Nanobody designs against Psb28 from Cyanidioschyzon merolae

Target, the photosystem II reaction center protein Psb28: MASIQFIQGVDEDIIPTVRLTRSRDGQTGTAVFRFVQPKLLQQQGEITGMYMIDEEGEIVTREVQAKFVNGQPQIIEALYVMKNAQAWERFMRFMNRYAEAKGLSFQRS

Starting nanobody: QLQLVESGGGLVQAGGSLRLSCTASGSYLYMGWFRQGPGKEREFVAYINSYTGSTYYADSVKGRFTISRDNAKNTLYLQMNSLKSEDTAVYYCAAITLDDLGNPVWGKGTRVTVSS

Predicted complex (target, then binder):
């Protein structure tokens, strides 16, 4: 159910690392996603954004960059800025669902 | 890197109670308790979904152990009641974080010994 897409309708199978920062007052936050060697990076010339899709709808960021190592596309980085506590909570609900959908919790059955 | 610090282990008589604590240094998606008895593999005990509050227990502890958390203190608790000798183990706190999904971060463990 929960998925990440760089092209609408095409699920990204690479599991990212996510660096999460939250302000002390909880009013802002950022998430930096790093996808190592995503298959689509080598086949596509344009990335329109990163779509985080679950049962509540979509979370979208346009802050997406491809990173090259030795002239080859190796990494996609995406930055998602959370402007308030509500956005933080919505993002955390998505990440919880995403991790469960990918079998990354302690126990899934 | 997230750090987990367990406390609360000790020696207790069978039928007694003990409460374990684990304080996390940062954000996580899931936290839980595992244990490793003498000569045994590490086994799941309980976990709590940090977002939904849903709890899950191993059959061997269901009804006797209660997992809970204090969000303000970023602390996970395991209330262990009606303790049996087979509950003797090193208890480990574990967390799943966004940094490395699917790979738990482990605490150092706290020893629980249940004597008859």
């Amino acid at each position: 159910m929960a998925s990440i897409q760089f092209i609408q309708g095409v699920d990204e199978d690479i599991i990212p690392t996510v660096r999460l920062t939250r302000s002390r007052d909880g009013q802002t936050g950022t998430a930096v996603f790093r996808f190592v060697q995503p298959k689509l990076l080598q086949q596509q010339g344009e990335i329109t954004g990163m779509y985080m899709i679950d049962e509540e709808g979509e979370i979208v960021t346009r802050e997406v960059q491809a990173k090259f190592v030795n002239g080859q596309p190796q990494i996609i980085e995406a930055l998602y800025v959370m402007k308030n506590a509500q956005a933080w909570e919505r993002f955390m609900r998505f990440m919880n669902r995403y991790a469960e959908a990918k079998g990354l919790s302690f126990q899934r059955s | 890197q997230l750090q987990l610090v367990e406390s609360g282990g000790g020696l207790v008589q069978a039928g007694g109670s003990l409460r374990l604590s684990c304080t996390a240094s940062g954000s996580y998606l899931y936290m839980g308790w595992f244990r490793q008895g003498p000569g045994k593999e590490r086994e799941f005990v309980a976990y709590i979904n940090s977002y939904t509050g849903s709890t899950y227990y191993a059959d061997s502890v269901k009804g006797r152990f209660t997992i809970s958390r204090d969000n303000a203190k970023n602390t996970l608790y395991l209330q262990m009641n009606s303790l049996k000798s087979e509950d003797t183990a090193v208890y480990y706190c574990a967390a799943i974080t966004l940094d490395d999904l699917g790979n738990p971060v482990w605490g150092k463990g706290t020893r629980v010994t249940v004597s008859s």

The site comprised a target helix running through Met95 and Asn96, a strand bearing Val18 and Leu20, and nearby loops, one carrying Phe106. All structures were computed, and whether a mutation strengthened, weakened or maintained binding was likewise calculated rather than measured. The starting nanobody served as the first running best.

1. In simulations of the complex, the variant with Tyr47 to Thr, Ala94 to Leu and Asp99 to Leu was predicted to bind less favorably than the running best. Binder Tyr47 and Ala94 had rested against target Phe106, while Asp99 had grazed target Val18 and Arg19. No reliable pose emerged, so disturbed packing around Phe106 was only a possible cause.

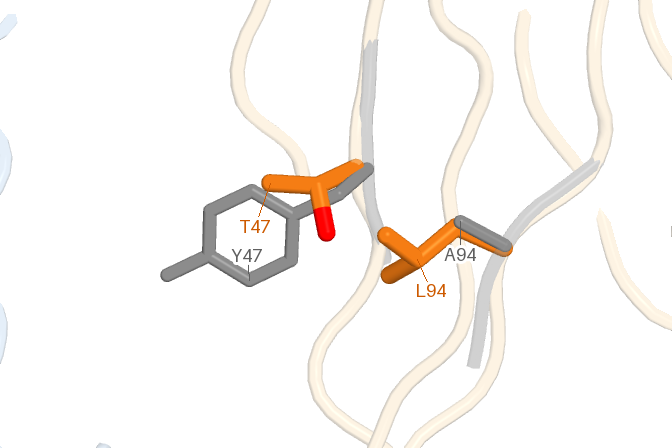
Tyr47 to Thr and Ala94 to Leu, with the old binder overlaid on the new pose, old side chains gray and new ones orange; target residues, otherwise blue, were too distant to draw. In every panel, a dashed line is a polar contact in that particular model; a bond that most other predictions lack is treated as absent in the text.

2. For Ala95 to Trp, predicted binding to the target was lower. The alanine had only brushed target Phe106, and the variant could not be placed with confidence. There may have been too little room for an indole ring.

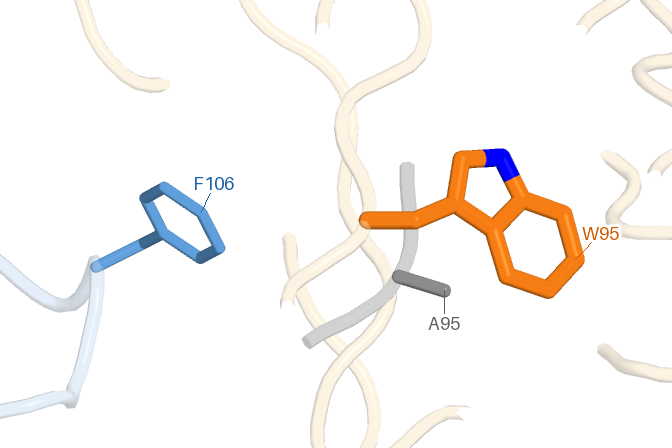
Ala95 to Trp beside target Phe106.

3. Engineered into the running best, Tyr30 to Arg, Leu98 to Phe and Leu101 to Phe loosened modelled binding. Binder Tyr30 had hydrogen-bonded to the backbone of target Asn96 and lain against Ala99, Ser105 and Phe106. Binder Leu98 had covered target Val18, Leu20 and Met95, and binder Leu101 had met target Leu104. The new pose was uncertain, and no single mutation could be blamed.

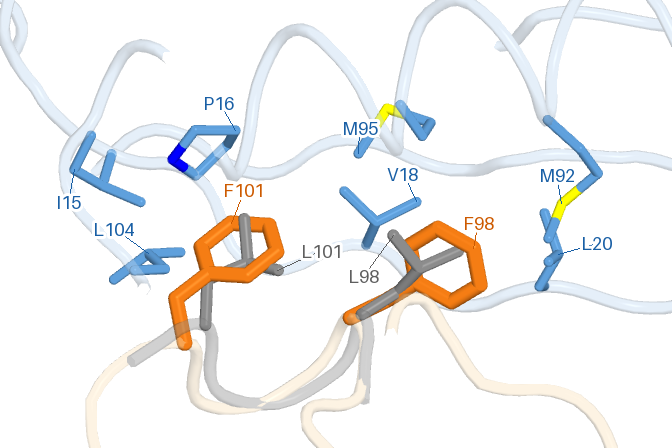
Leu98 to Phe and Leu101 to Phe near target Ile15, Val18, Leu20, Met95 and Leu104.

4. After Tyr30 to Leu, Tyr51 to Gly and Leu98 to Glu, the binder showed a predicted loss in affinity. Binder Tyr51 had lain along target Met92, Arg93 and Asn96, hydrogen-bonding to Arg93. No dependable pose was found, but removing that ring or bringing a carboxylate to the nonpolar patch around target Val18 could have been costly.

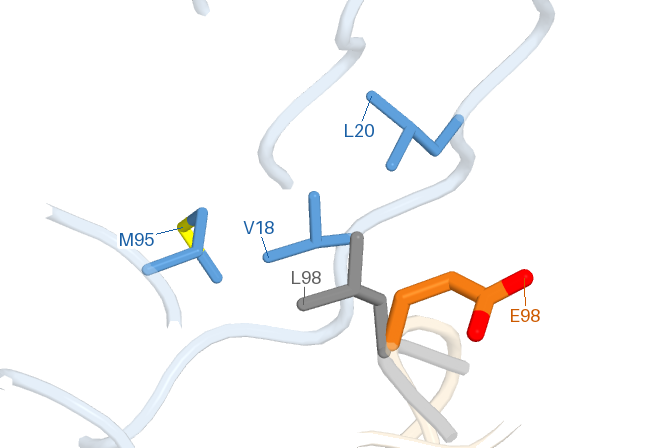
Leu98 to Glu with target Val18, Leu20 and Met95.

5. In simulations, the design combining Tyr28 to Arg, Ala95 to Tyr and Leu101 to Gln was predicted to bind less favorably than the running best. Binder Tyr28 and Ala95 had made only glancing contact with target Met92 and Phe106, respectively. Glutamine may have been a poor substitute for leucine against target Leu104, although the unresolved pose left the cause open.

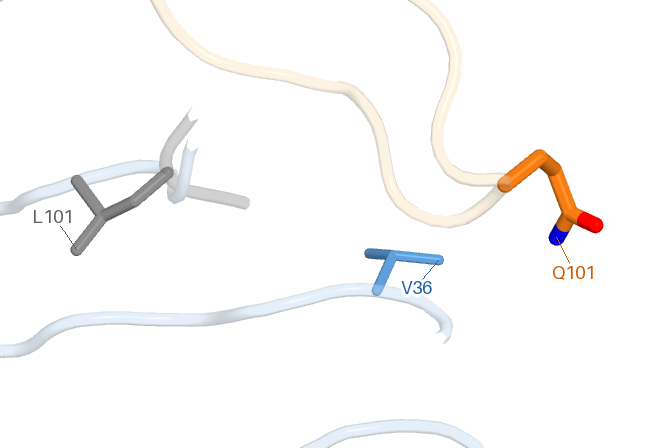
Leu101 to Gln with target Val36, the old binder overlaid on the new pose.

6. For Tyr51 to Trp, Leu101 to Ile and Pro104 to Glu, computed binding was lower. The original residues had touched the target's helix, Leu104 and Phe106, respectively. A charge beside the phenyl ring was one possible liability, but the new contacts could not be established. The starting nanobody remained the running best.

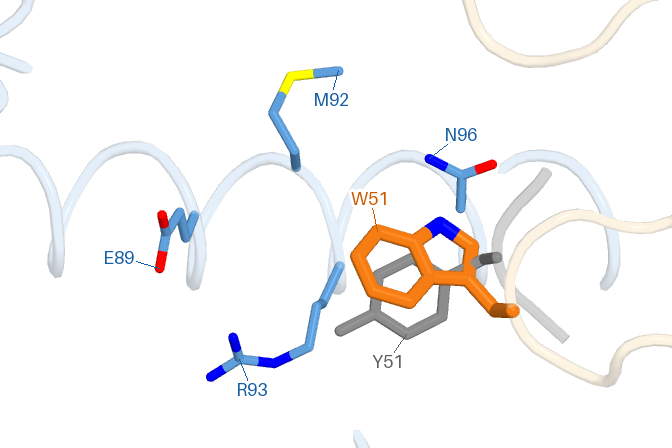
Tyr51 to Trp with target Glu89, Met92, Arg93 and Asn96, the old binder overlaid on the new pose.

7. Introduced together, Tyr30 to Leu, Tyr51 to Gln and Leu98 to Ile tightened predicted binding. Binder Leu30 sat against target Ala99 and Glu100, and binder Gln51 against target Arg93 and Asn96, both without the tyrosines' hydrogen bonds. Binder Ile98 kept the leucine's nonpolar partners and added target Phe91, but lost a backbone hydrogen bond with Val18. Elsewhere, binder Ser50 gained a hydrogen bond to target Asn96, while binder Tyr47 and Leu101 reached target Glu100 and Met95, respectively. Binder Ala94, Ile96 and Pro104 lost their packing against target Phe106. A closer fit along the helix may have outweighed these losses. All three mutations were carried forward, their separate effects unknown.

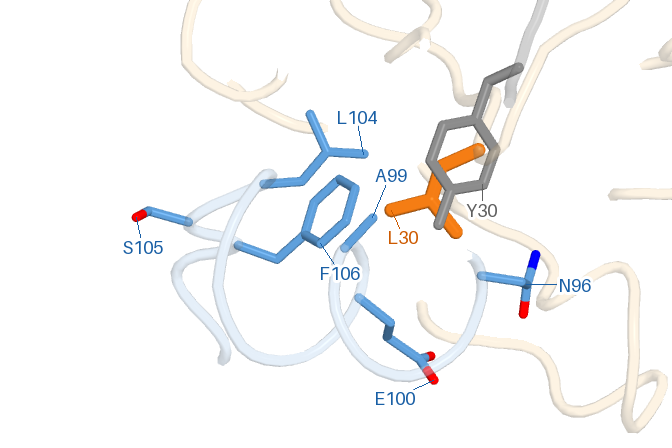
Tyr30 to Leu among target Asn96, Ala99, Glu100 and Phe106.

8. After Ile96 to Val, the binder showed a probable loss in predicted affinity relative to the running best. The shorter side chain touched target Phe106 instead of Leu104. Contacts appeared with target Met92, Glu100 and Gln107, but binder Leu29 left target Met95, binder Gln51 left target Arg93, and the hydrogen bond from binder Ser50 disappeared. The trade seemed unfavorable, and Ile96 stayed.

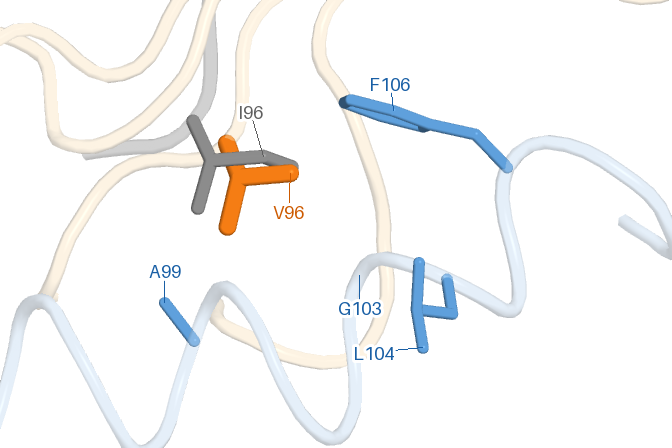
Ile96 to Val with target Ala99, Gly103, Leu104 and Phe106.

9. In the simulated complex, the Leu101 to Trp variant was predicted to bind less favorably than the running best. The leucine had nestled among target Ile15, Met95 and Tyr98. Tryptophan gave no trustworthy pose, perhaps because it was too bulky for that space, and was dropped.

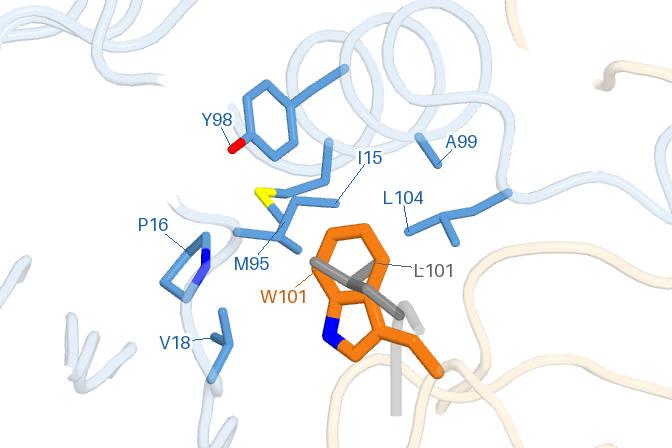
Leu101 to Trp among target Ile15, Pro16, Met95 and Tyr98.

10. For Leu30 to Arg, Gln51 to Tyr and Leu101 to Phe, predicted binding was far lower. All three replaced residues had contacted the target helix, and the new arrangement was unclear. The result was consistent with aromatic rings fitting poorly at binder position 101, but did not isolate that effect. None of the mutations was kept.

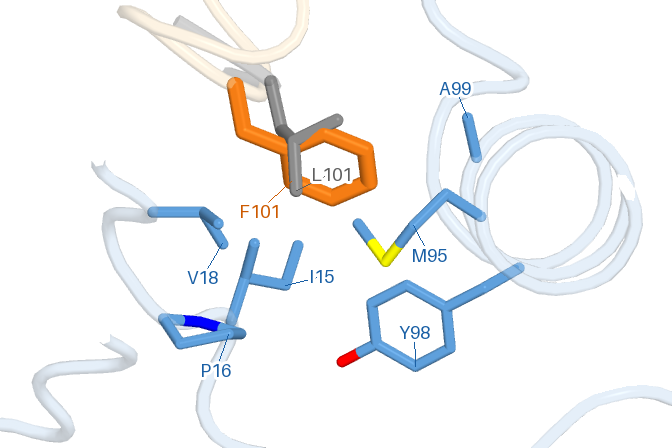
Leu101 to Phe near target Ile15, Val18, Met95 and Tyr98.

11. Engineered into the running best, Gly102 to Leu tightened modelled binding. Glycine had made no lasting target contact, whereas leucine reached target Ile15, plausibly burying more nonpolar surface. Binder Ala94 and Ile96 also regained their packing against target Phe106. This design became the running best.

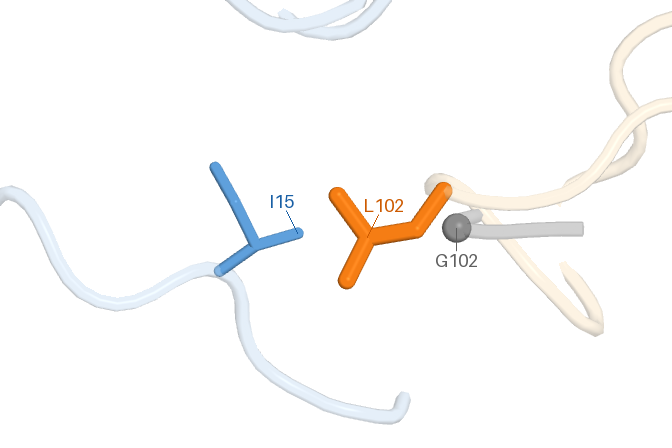
Gly102 to Leu beside target Ile15.

12. After Gln51 to Leu, the binder showed a slight gain in predicted affinity. In the running best, glutamine had rested only on target Asn96, while leucine spanned Arg93, Asn96 and Arg97. The methylene stretches of these arginines may have offered it a nonpolar surface despite their charged tips. Leu51 was carried forward.

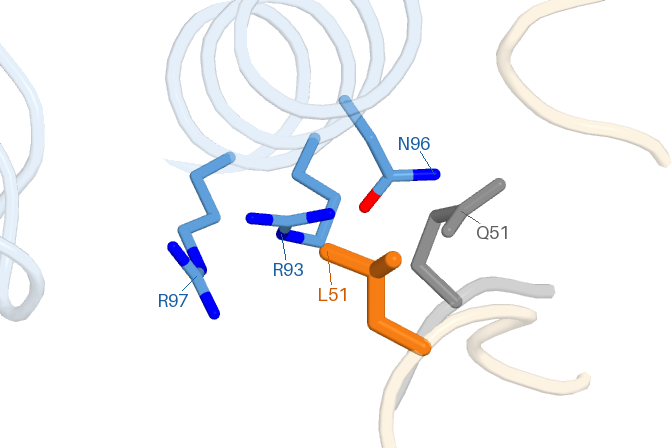
Gln51 to Leu with target Arg93, Asn96 and Arg97.

13. In simulations, the Leu29 to Val variant was predicted to bind less favorably than the running best. Both residues touched target Met95 and made a backbone hydrogen bond to target Asn96. Binder Asn49 replaced Ser50 as a hydrogen-bond partner of Asn96, and binder Asn49 and Tyr56 gained contact with target Glu100. These contacts did not explain the loss. Leu29 stayed.

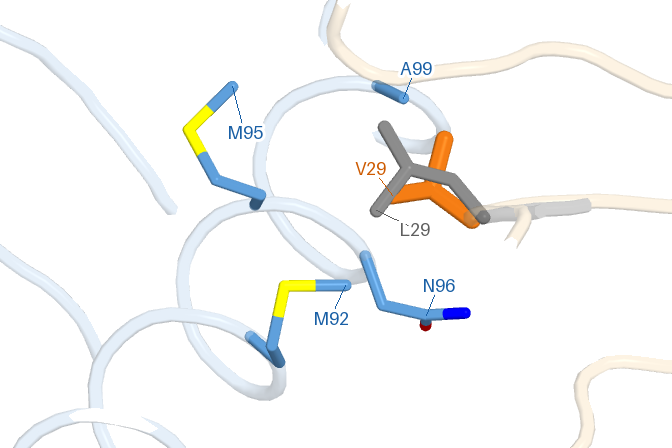
Leu29 to Val with target Met92, Met95, Asn96 and Ala99.

14. For Leu29 to Ile, Met31 to Phe and Leu102 to Asp, computed binding was far lower. Binder Leu29 had engaged the target helix, Met31 had skimmed target Phe106, and binder Leu102 had covered target Ile15. Aspartate would be expected to suit Ile15 poorly, but with simultaneous mutations and no credible pose, the cause remained uncertain. The design was set aside.

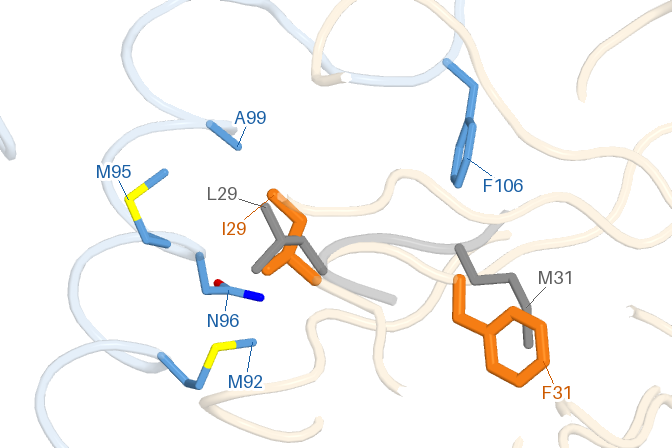
Leu29 to Ile and Met31 to Phe near target Met92, Met95, Asn96 and Phe106.

The overall best was design 12: QLQLVESGGGLVQAGGSLRLSCTASGSYLLMGWFRQGPGKEREFVAYINSLTGSTYYADSVKGRFTISRDNAKNTLYLQMNSLKSEDTAVYYCAAITIDDLLNPVWGKGTRVTVSS

Relative to the start, it carried Tyr30 to Leu, Tyr51 to Leu, Leu98 to Ile and Gly102 to Leu. It was predicted to bind far better, and its interface was modelled with moderate confidence.

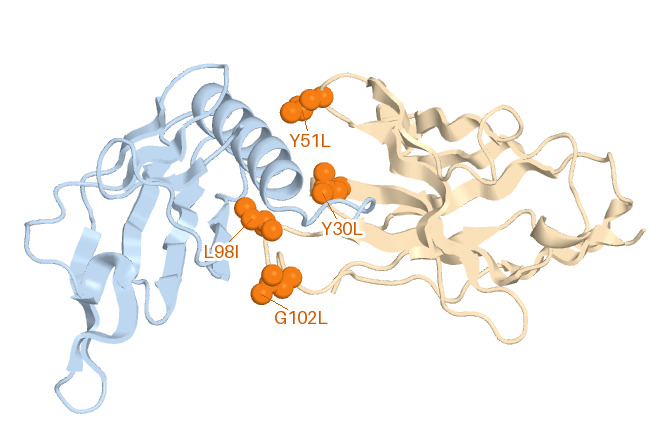
The final complex, with the target pale blue, the binder pale orange and side chains differing from the start as orange spheres.

The predictions favored medium-sized aliphatic side chains across this site. Binder Ile98 covered target Val18, Leu20 and Met95; binder Leu101 met target Ile15, Met95, Tyr98 and Leu104; and binder Leu102 added to the cover on Ile15. Binder Leu29, Leu30 and Leu51 lined the target helix, while binder Leu30, Phe34, Phe44, Tyr47 and Ile96 surrounded target Phe106. Polar groups complemented this packing: the binder's Ser50 and Leu29 backbone hydrogen-bonded to target Asn96, and its Tyr47 and Asn49 to target Glu100.

The predictions disfavored tryptophan at binder positions 95 and 101, valine at 29 and probably valine at 96. Designs placing charges at binder positions 28, 30, 98, 102 or 104 also fared worse, although always alongside other mutations, so the case against those charges was less direct.